The target was a bacterial HPr domain-containing protein.

Target sequence: MTSKEFVIINPTGFHTRPIRALVDTATDDYPDCEVKIIKGDRSINGKSLIHMLTLGVKYQDKITVEVTGAREVEALDRLGAYLEAIYKE

Starting minibinder sequence: SEEEEFLRSGNGERVVRILAQLHNSAAPSRDKEDAEIVGLVIKQFYIAARKLGMLSPAAVRLHKKQIKLYKELGQYREARELEEAMAQ

This is the structural model for those sequences.
């Protein structure tokens, strides 16, 4: 199991497109890994679109990504990149 | 399903409210990808709510609003999928 905390630097937060991309990557590329997304007291499945969309990730929130599996380090790096990316709309 | 878990836990009204907010954000942007992402979850939630006999008037209104948005954006296949979910 590996984990890392990310601070959300996008002023618009973490929204529909990057959420969909993270969920798709976790589901399609890392089927053998478990992915948890942790915000405060809430721990949700990172492969769940409805949970991710309803988590309410805002600017400056602290989000922990926890990955368990054979490729957990690679997966954490890729999934974390979605949280760190800057989006323009 | 995860939608059924929300409904059984008593969080159905909260989820409908959040999805309505996402729909209202997507509508002015007229972004087809955003509409599709939100619409997929709206559809799956509607199906689960109907299956469990927990379909609220707010969920029905949201589903109809999403159908209208899809049609305005030319996303007719997606609109039809939502219409078919209502007909079942």
């Amino acid at each position: 199991m590996t984990s890392k905390e990310f601070v959300i630097i996008n002023p618009t937060g973490f929204h529909t497109r990057p959420i969909r991309a993270l969920v798709d990557t976790a589901t399609d590329d890392y089927p053998d890994c478990e992915v948890k997304i942790i915000k405060g007291d809430r721990s949700i499945n990172g492969k769940s679109l409805i949970h991710m969309l309803t988590l309410g990730v805002k600017y400056q929130d602290k989000i922990t990504v926890e990955v368990t599996g054979a490729r957990e380090v690679e997966a954490l790096d890729r999934l974390g990149a979605y949280l760190e990316a800057i989006y323009k709309e | 399903s995860e939608e059924e878990e929300f409904l059984r836990s008593g969080n159905g009204e909260r989820v409908v409210r959040i999805l309505a907010q996402l729909h209202n954000s997507a509508a002015p942007s007229r972004d087809k990808e955003d509409a599709e992402i939100v619409g997929l979850v709206i559809k799956q939630f509607y199906i689960a709510a109907r299956k469990l006999g927990m379909l609220s008037p707010a969920a029905v209104r949201l589903h109809k609003k999403q159908i209208k948005l899809y049609k305005e954006l030319g996303q007719y296949r997606e609109a039809r999928e939502l219409e078919e979910a209502m007909a079942q």

None of these binders was made or tested, so every structure and binding effect described here is a prediction.

## Mutant 1: V38A

What V38A did, basically, was leave predicted binding as it was. Val38, in the binder's third helix, only grazed the target's Thr16, and alanine made no steady contact, so there was probably little to lose. Elsewhere, binder Glu36 gained a salt bridge to target Arg20, while binder Asp34 lost its hydrogen bond to Thr16. The starting design remained the running best.

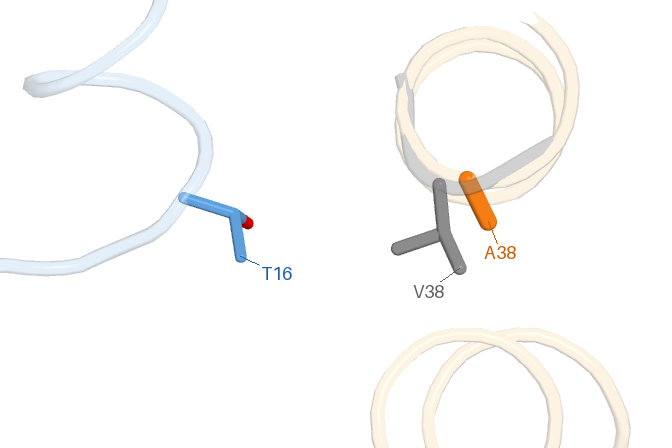
V38A beside target Thr16, with the old side chain in gray, the new one in orange and the target's residues in blue. Each close-up shows one of several predicted models, with close polar atoms joined by dashes; the discussion ignores those that don't recur across predictions.

## Mutant 2: I37L

The predicted binding outcome for I37L, compared with the running best, was a loss. Ile37, in the binder's third helix, had packed against the target's Thr16, Arg17, Arg20 and Leu49. With leucine, the binder could not be placed reliably on the target. Leucine matches isoleucine in size and is also hydrophobic, but it branches farther from the backbone, which suggests that shape mattered here. Ile37 was kept.

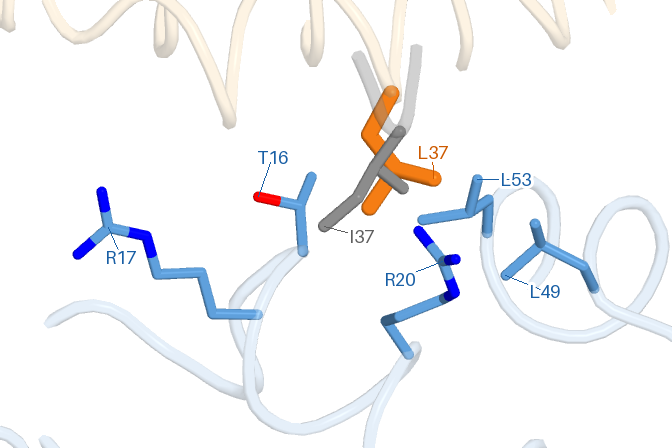
I37L among target Thr16, Arg17, Arg20, Leu49 and Leu53.

## Mutant 3: I37D

The computed binding outlook for I37D was likely negative. No dependable bound arrangement emerged, so the new contacts were unknown. An acid might seem a natural partner for the target's Arg17 and Arg20, but arginine also offers a hydrocarbon stem to pack against. Aspartate probably could not replace isoleucine's nonpolar contact with those residues and target Leu49, and it was dropped.

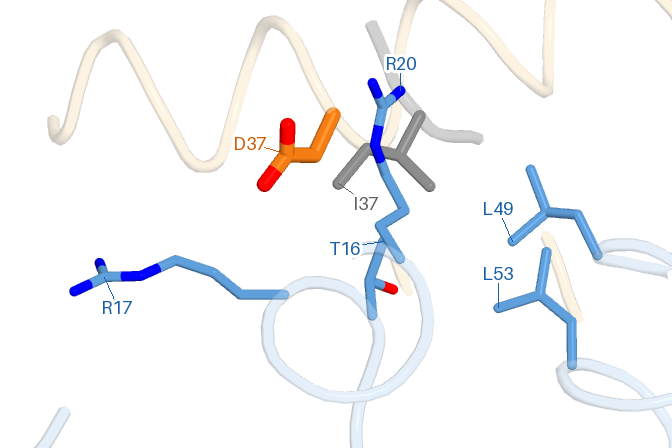
I37D with target Thr16, Arg17, Arg20, Leu49 and Leu53.

## Mutant 4: E2T

In essence, E2T left modelled binding unchanged. Glu2, in the binder's first helix, had hydrogen-bonded to the target's Asn45 and Ser48 and rested against the latter. Threonine gave up those bonds but packed against target Ser48, Ile50 and His51. The added packing may have offset the lost polar contacts, and the running best stood.

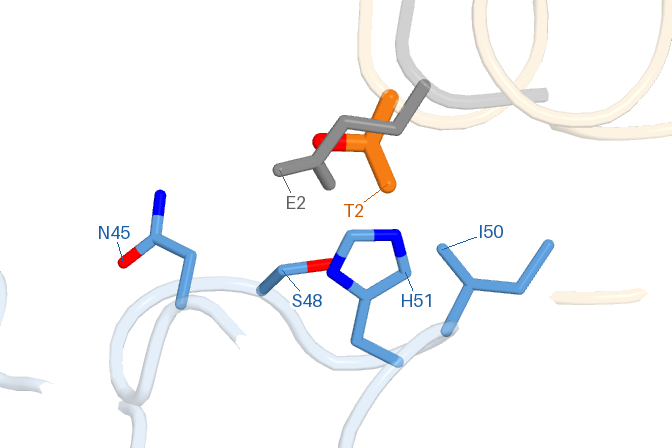
E2T near target Asn45, Ser48, Ile50 and His51.

## Mutant 5: F6Y

Against the running best, the predicted outcome for F6Y was a wash. Phe6, in the binder's first helix, lay against the target's Ile50 and His51. Tyrosine preserved that packing and added a hydrogen bond to target Thr54. Such a bond can be worth little when both partners must give up water to form it, which may explain the result. The substitution was not carried forward.

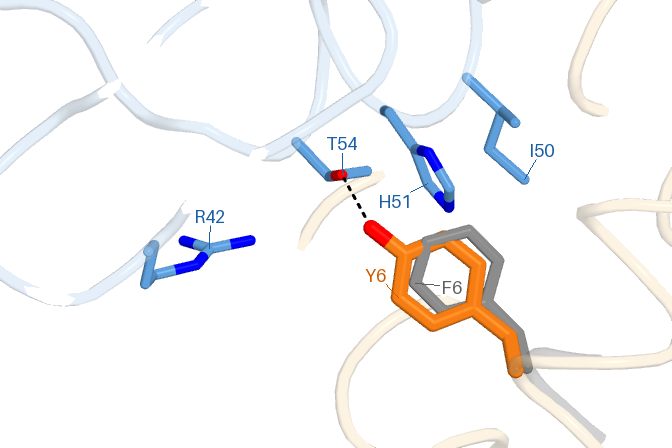
F6Y with target Arg42, Ile50, His51 and Thr54.

## Mutant 6: I37Y

For I37Y, the modelled binding outlook was unfavorable. The binder's position on the target became uncertain, leaving no tyrosine contacts to interpret. A plausible reading is that the long, flat ring fitted poorly where the compact isoleucine had met target Thr16, Arg17, Arg20 and Leu49. The binder retained Ile37.

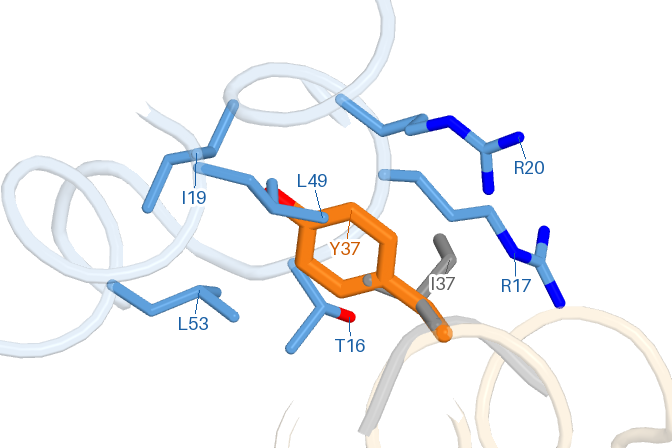
I37Y laid onto the earlier design's pose, with target Thr16, Arg17, Ile19, Arg20, Leu49 and Leu53.

## Mutant 7: I37E

What I37E did was reduce predicted binding. Glutamate reaches farther than aspartate and could in principle pair with the target's arginines, yet it too gave no trustworthy model of the complex. Since aliphatic, aromatic and acidic replacements had all fared worse, the likeliest common cause was the loss of isoleucine's particular fit. The starting design stayed in place.

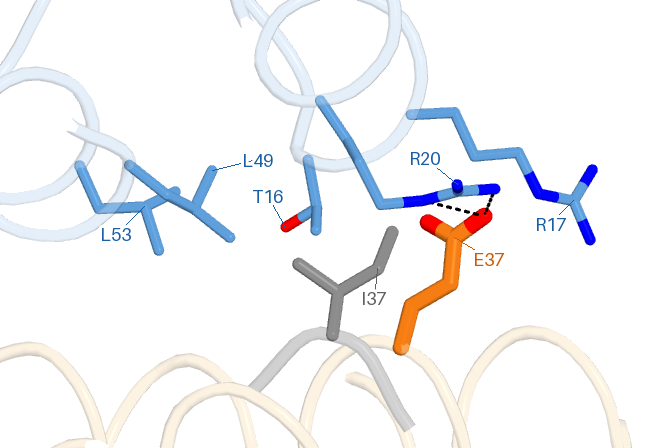
I37E among target Thr16, Arg17, Arg20, Leu49 and Leu53.

## Mutant 8: F6A

The computed outcome for F6A, relative to the running best, was a draw. Alanine lost the ring's packing against target Ile50 and only brushed target His51, while binder Glu2 lost its hydrogen bonds to target Asn45 and Ser48. The contacts did not explain why these losses were tolerated. The ring appeared dispensable, but removing it brought no advantage, so Phe6 stayed in the binder.

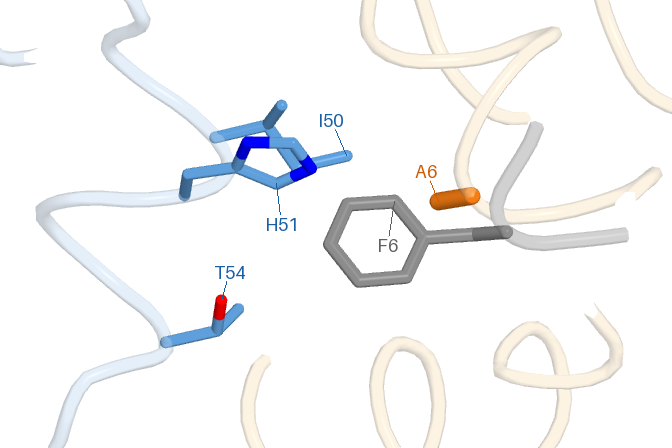
F6A beside target Ile50, His51 and Thr54.

## Mutant 9: E33F/L40F

The predicted binding outlook for E33F/L40F was likely neutral. Both positions lay in the binder's third helix. Phe33 kept glutamate's packing against target Arg17 but could not form its salt bridge, and Phe40 only skimmed target Leu49, as leucine had. The salt bridge may have contributed little, although the paired substitutions could have masked each other. Neither was adopted.

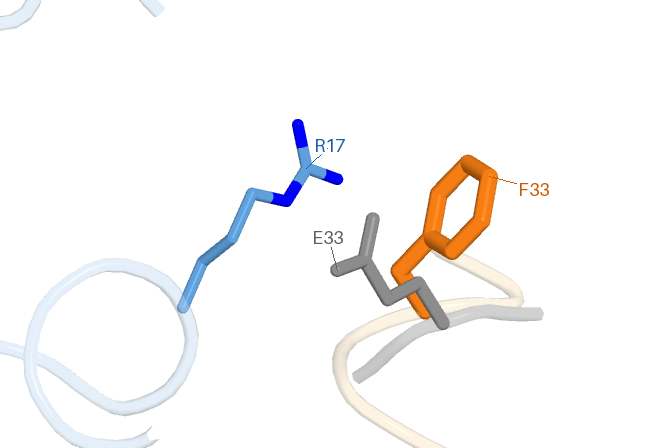
E33F next to target Arg17.

## Mutant 10: D34Y

D34Y basically left expected binding where it was. Asp34, in the binder's third helix, had made a hydrogen bond to target Thr16 and a salt bridge to target Arg17. Tyrosine replaced these with packing against Thr16, and binder Glu2 picked up a hydrogen bond to target His51. The gains and losses may have balanced, and the starting design remained the running best.

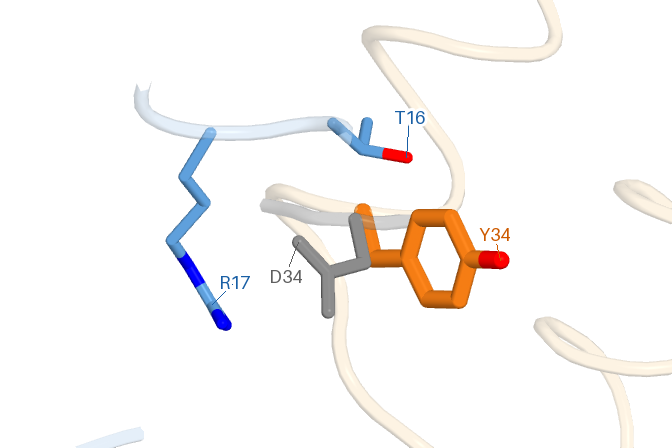
D34Y with target Thr16 and Arg17.

## Mutant 11: E2D

The predicted binding outcome for E2D, with the running best as the point of comparison, was a gain. Aspartate kept the hydrogen bond to target Ser48, lost the one to target Asn45, and packed against target His51 instead of Ser48. Threonine had also reached His51 without benefit, but had lacked the Ser48 bond, so the shorter acid may have helped by doing both jobs at once. This mutant became the running best.

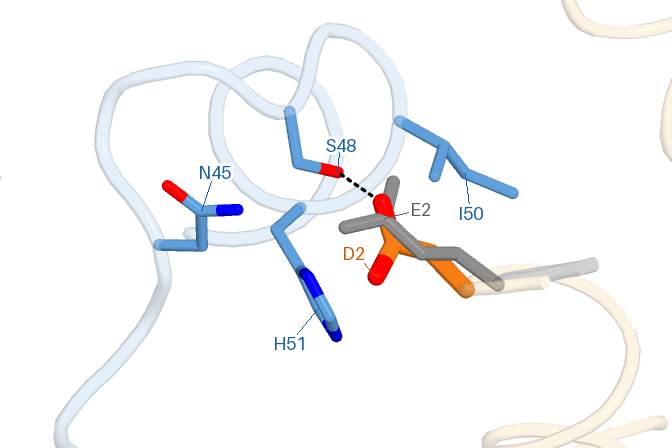
E2D near target Asn45, Ser48, Ile50 and His51.

## Mutant 12: I18T/I37Y

The computed outlook for I18T/I37Y was strongly negative. Ile18, in the binder's second helix, had packed against target Thr54, while Ile37 had covered the patch around target Arg20 and Leu49. With both replaced, no reliable placement was found. I37Y had already been unfavorable alone, and the smaller, more polar threonine may have added to the damage, but I18T was never tried separately. Both substitutions were discarded.

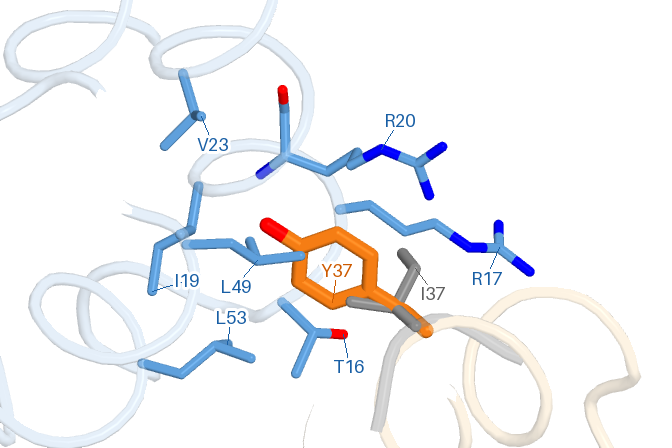
I37Y from the double mutant, laid onto the earlier design's pose, with target Thr16, Arg17, Ile19, Arg20, Val23, Leu49 and Leu53.

## Mutant 13: A26I/F45W

What A26I/F45W did was boost predicted binding. In the binder's second helix, Ala26 had made no steady contact, whereas isoleucine just reached target Thr16. In the third helix, Phe45 had only grazed target Ile50, whereas the larger tryptophan packed against it. Covering more nonpolar surface is a plausible explanation, though neither substitution could be credited alone. Both joined E2D in the running best.

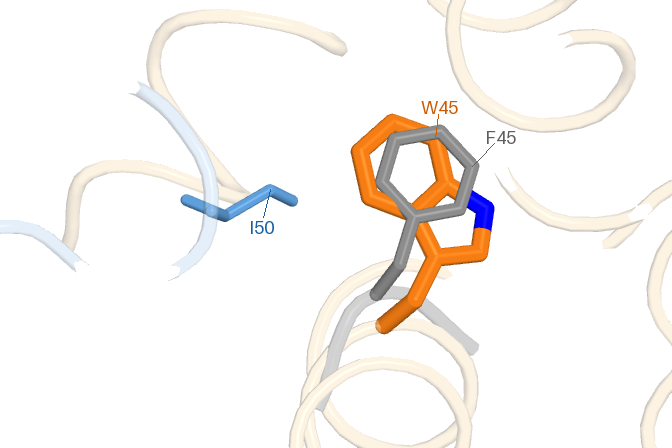
F45W beside target Ile50.

## Mutant 14: F6L

Set against the new running best, the modelled outcome for F6L was a wash. Leucine packed against target Ile50 and His51 as phenylalanine had, while binder Ile37 lost its packing against target Leu49. Like the alanine mutant, this suggested that the patch had no special need for an aromatic partner. The substitution was left out.

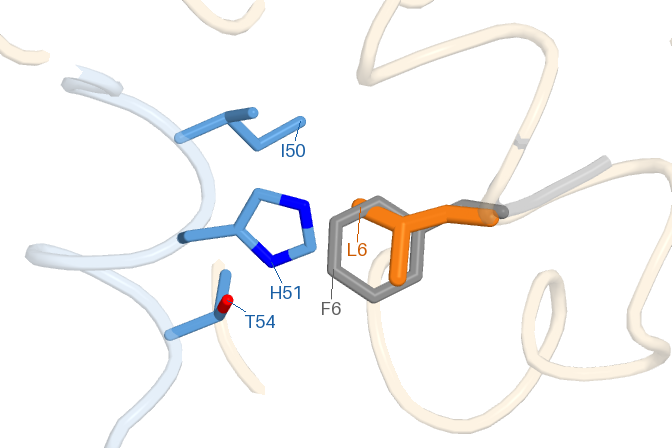
F6L with target Ile50, His51 and Thr54.

## Mutant 15: F6Y on a new background

The predicted outlook for F6Y, now alongside E2D/A26I/F45W, was likely neutral. Tyrosine again kept the contacts with target Ile50 and His51 and added a hydrogen bond to target Thr54. Changes elsewhere can alter what a substitution is worth, but there was no sign of that here, and the running best was unchanged.

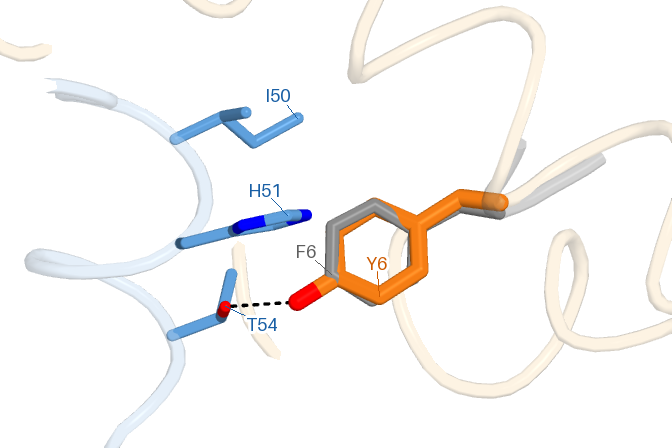
F6Y beside target Ile50, His51 and Thr54.

## Mutant 16: E5D/D34R

In effect, E5D/D34R left computed binding as it was. Shortening Glu5, in the binder's first helix, removed a faint contact with target His51. At binder position 34, arginine lost aspartate's hydrogen bond to target Thr16, along with its packing and salt bridge with target Arg17, and put a positive charge near that arginine. However, it packed against target Glu89, and binder Val15 gained packing against target Ile50. These contacts may have compensated, but neither substitution was kept.

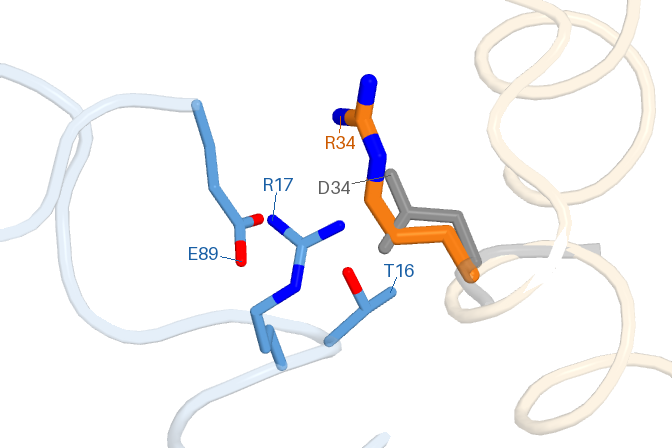
D34R with target Thr16, Arg17 and Glu89.

## Mutant 17: F6M

Compared with the running best, the predicted outcome for F6M was a gain. Methionine packed against target Ile50 and His51, as phenylalanine had, and binder Ile37 gained packing against target Leu53. Leucine and tyrosine had also met Ile50 and His51 without benefit, so those contacts alone did not explain the result. Perhaps methionine's flexible, unbranched chain let the surfaces settle together more closely. F6M was carried into the running best.

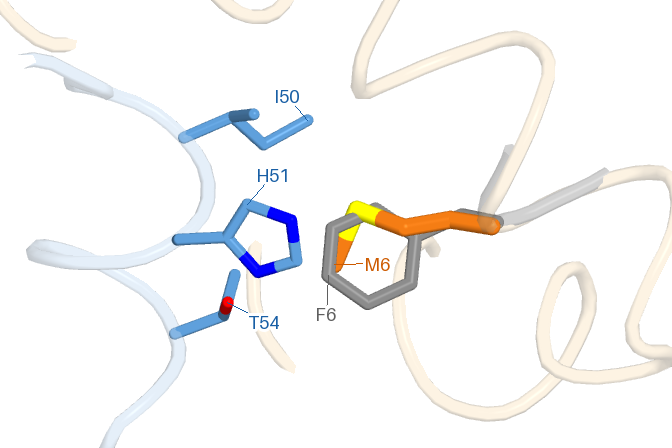
F6M near target Ile50, His51 and Thr54.

## Mutant 18: M6N/L40Y

The modelled binding outlook for M6N/L40Y was sharply negative. Asparagine formed a hydrogen bond to target His51 but lost methionine's packing against that residue and target Ile50, and binder Ile37 no longer packed against target Leu53. Binder Leu40 had lightly touched target Arg20 and Leu49, while tyrosine brushed only Leu49.

Alanine had earlier been tolerated at position 6, so lost packing was probably not the whole explanation. A polar amide beside Ile50 may have been costly, or the tyrosine may have contributed, and this mutant could not separate the two. Neither was retained.

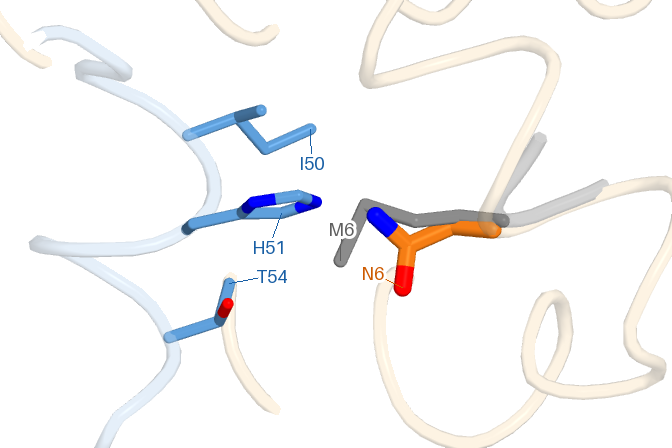
M6N with target Ile50, His51 and Thr54.

## The final design and what the target wants

The best design overall carried E2D/F6M/A26I/F45W. It was predicted to bind far better than the starting design, and its interface was modelled with confidence.

Final sequence: SDEEEMLRSGNGERVVRILAQLHNSIAPSRDKEDAEIVGLVIKQWYIAARKLGMLSPAAVRLHKKQIKLYKELGQYREARELEEAMAQ

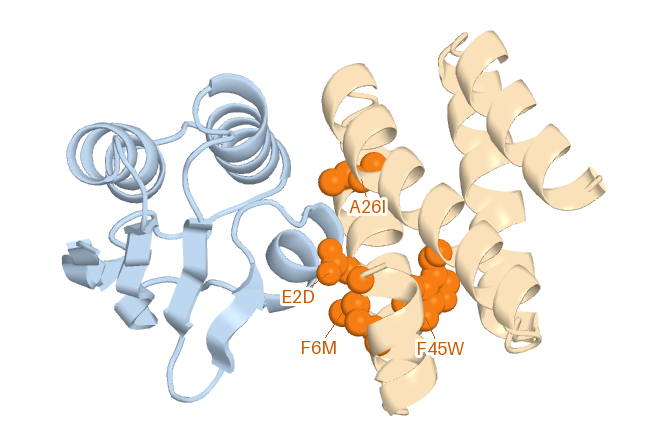
The whole final complex, with the target in pale blue, the binder in pale orange and the side chains that differ from the start as orange spheres.

The predictions favor a binder that covers the target's helical surface with well-fitted nonpolar side chains. The clearest preference is for isoleucine at binder position 37, which in the final design lay against target Thr16, Arg17, Arg20 and Leu53. Beside it, binder Val41 met target Leu49, Ile50 and Leu53, while binder Ile18 and Leu22 met target Thr54 and Leu53, respectively. Those supporting positions were never varied alone, so their preferences are less certain.

Around target Ile50 and His51, the predictions favor methionine at binder position 6 and tryptophan at 45, the latter assessed only together with isoleucine at 26. At binder position 2, they favor a short acid that can hydrogen-bond to target Ser48 while resting against His51. Binder Asp31 and Asp34 formed salt bridges with target Arg17, although mutants that removed the acid at position 33 or 34 were tolerated.

The changes to avoid, on these predictions, are replacing the binder's Ile37, even with leucine or with an acid that might pair with the nearby arginines, and combining asparagine at position 6 with tyrosine at 40. An added hydrogen bond to target Thr54 brought no predicted benefit, and across the series the fit of a side chain appeared to matter more than extra polar contacts.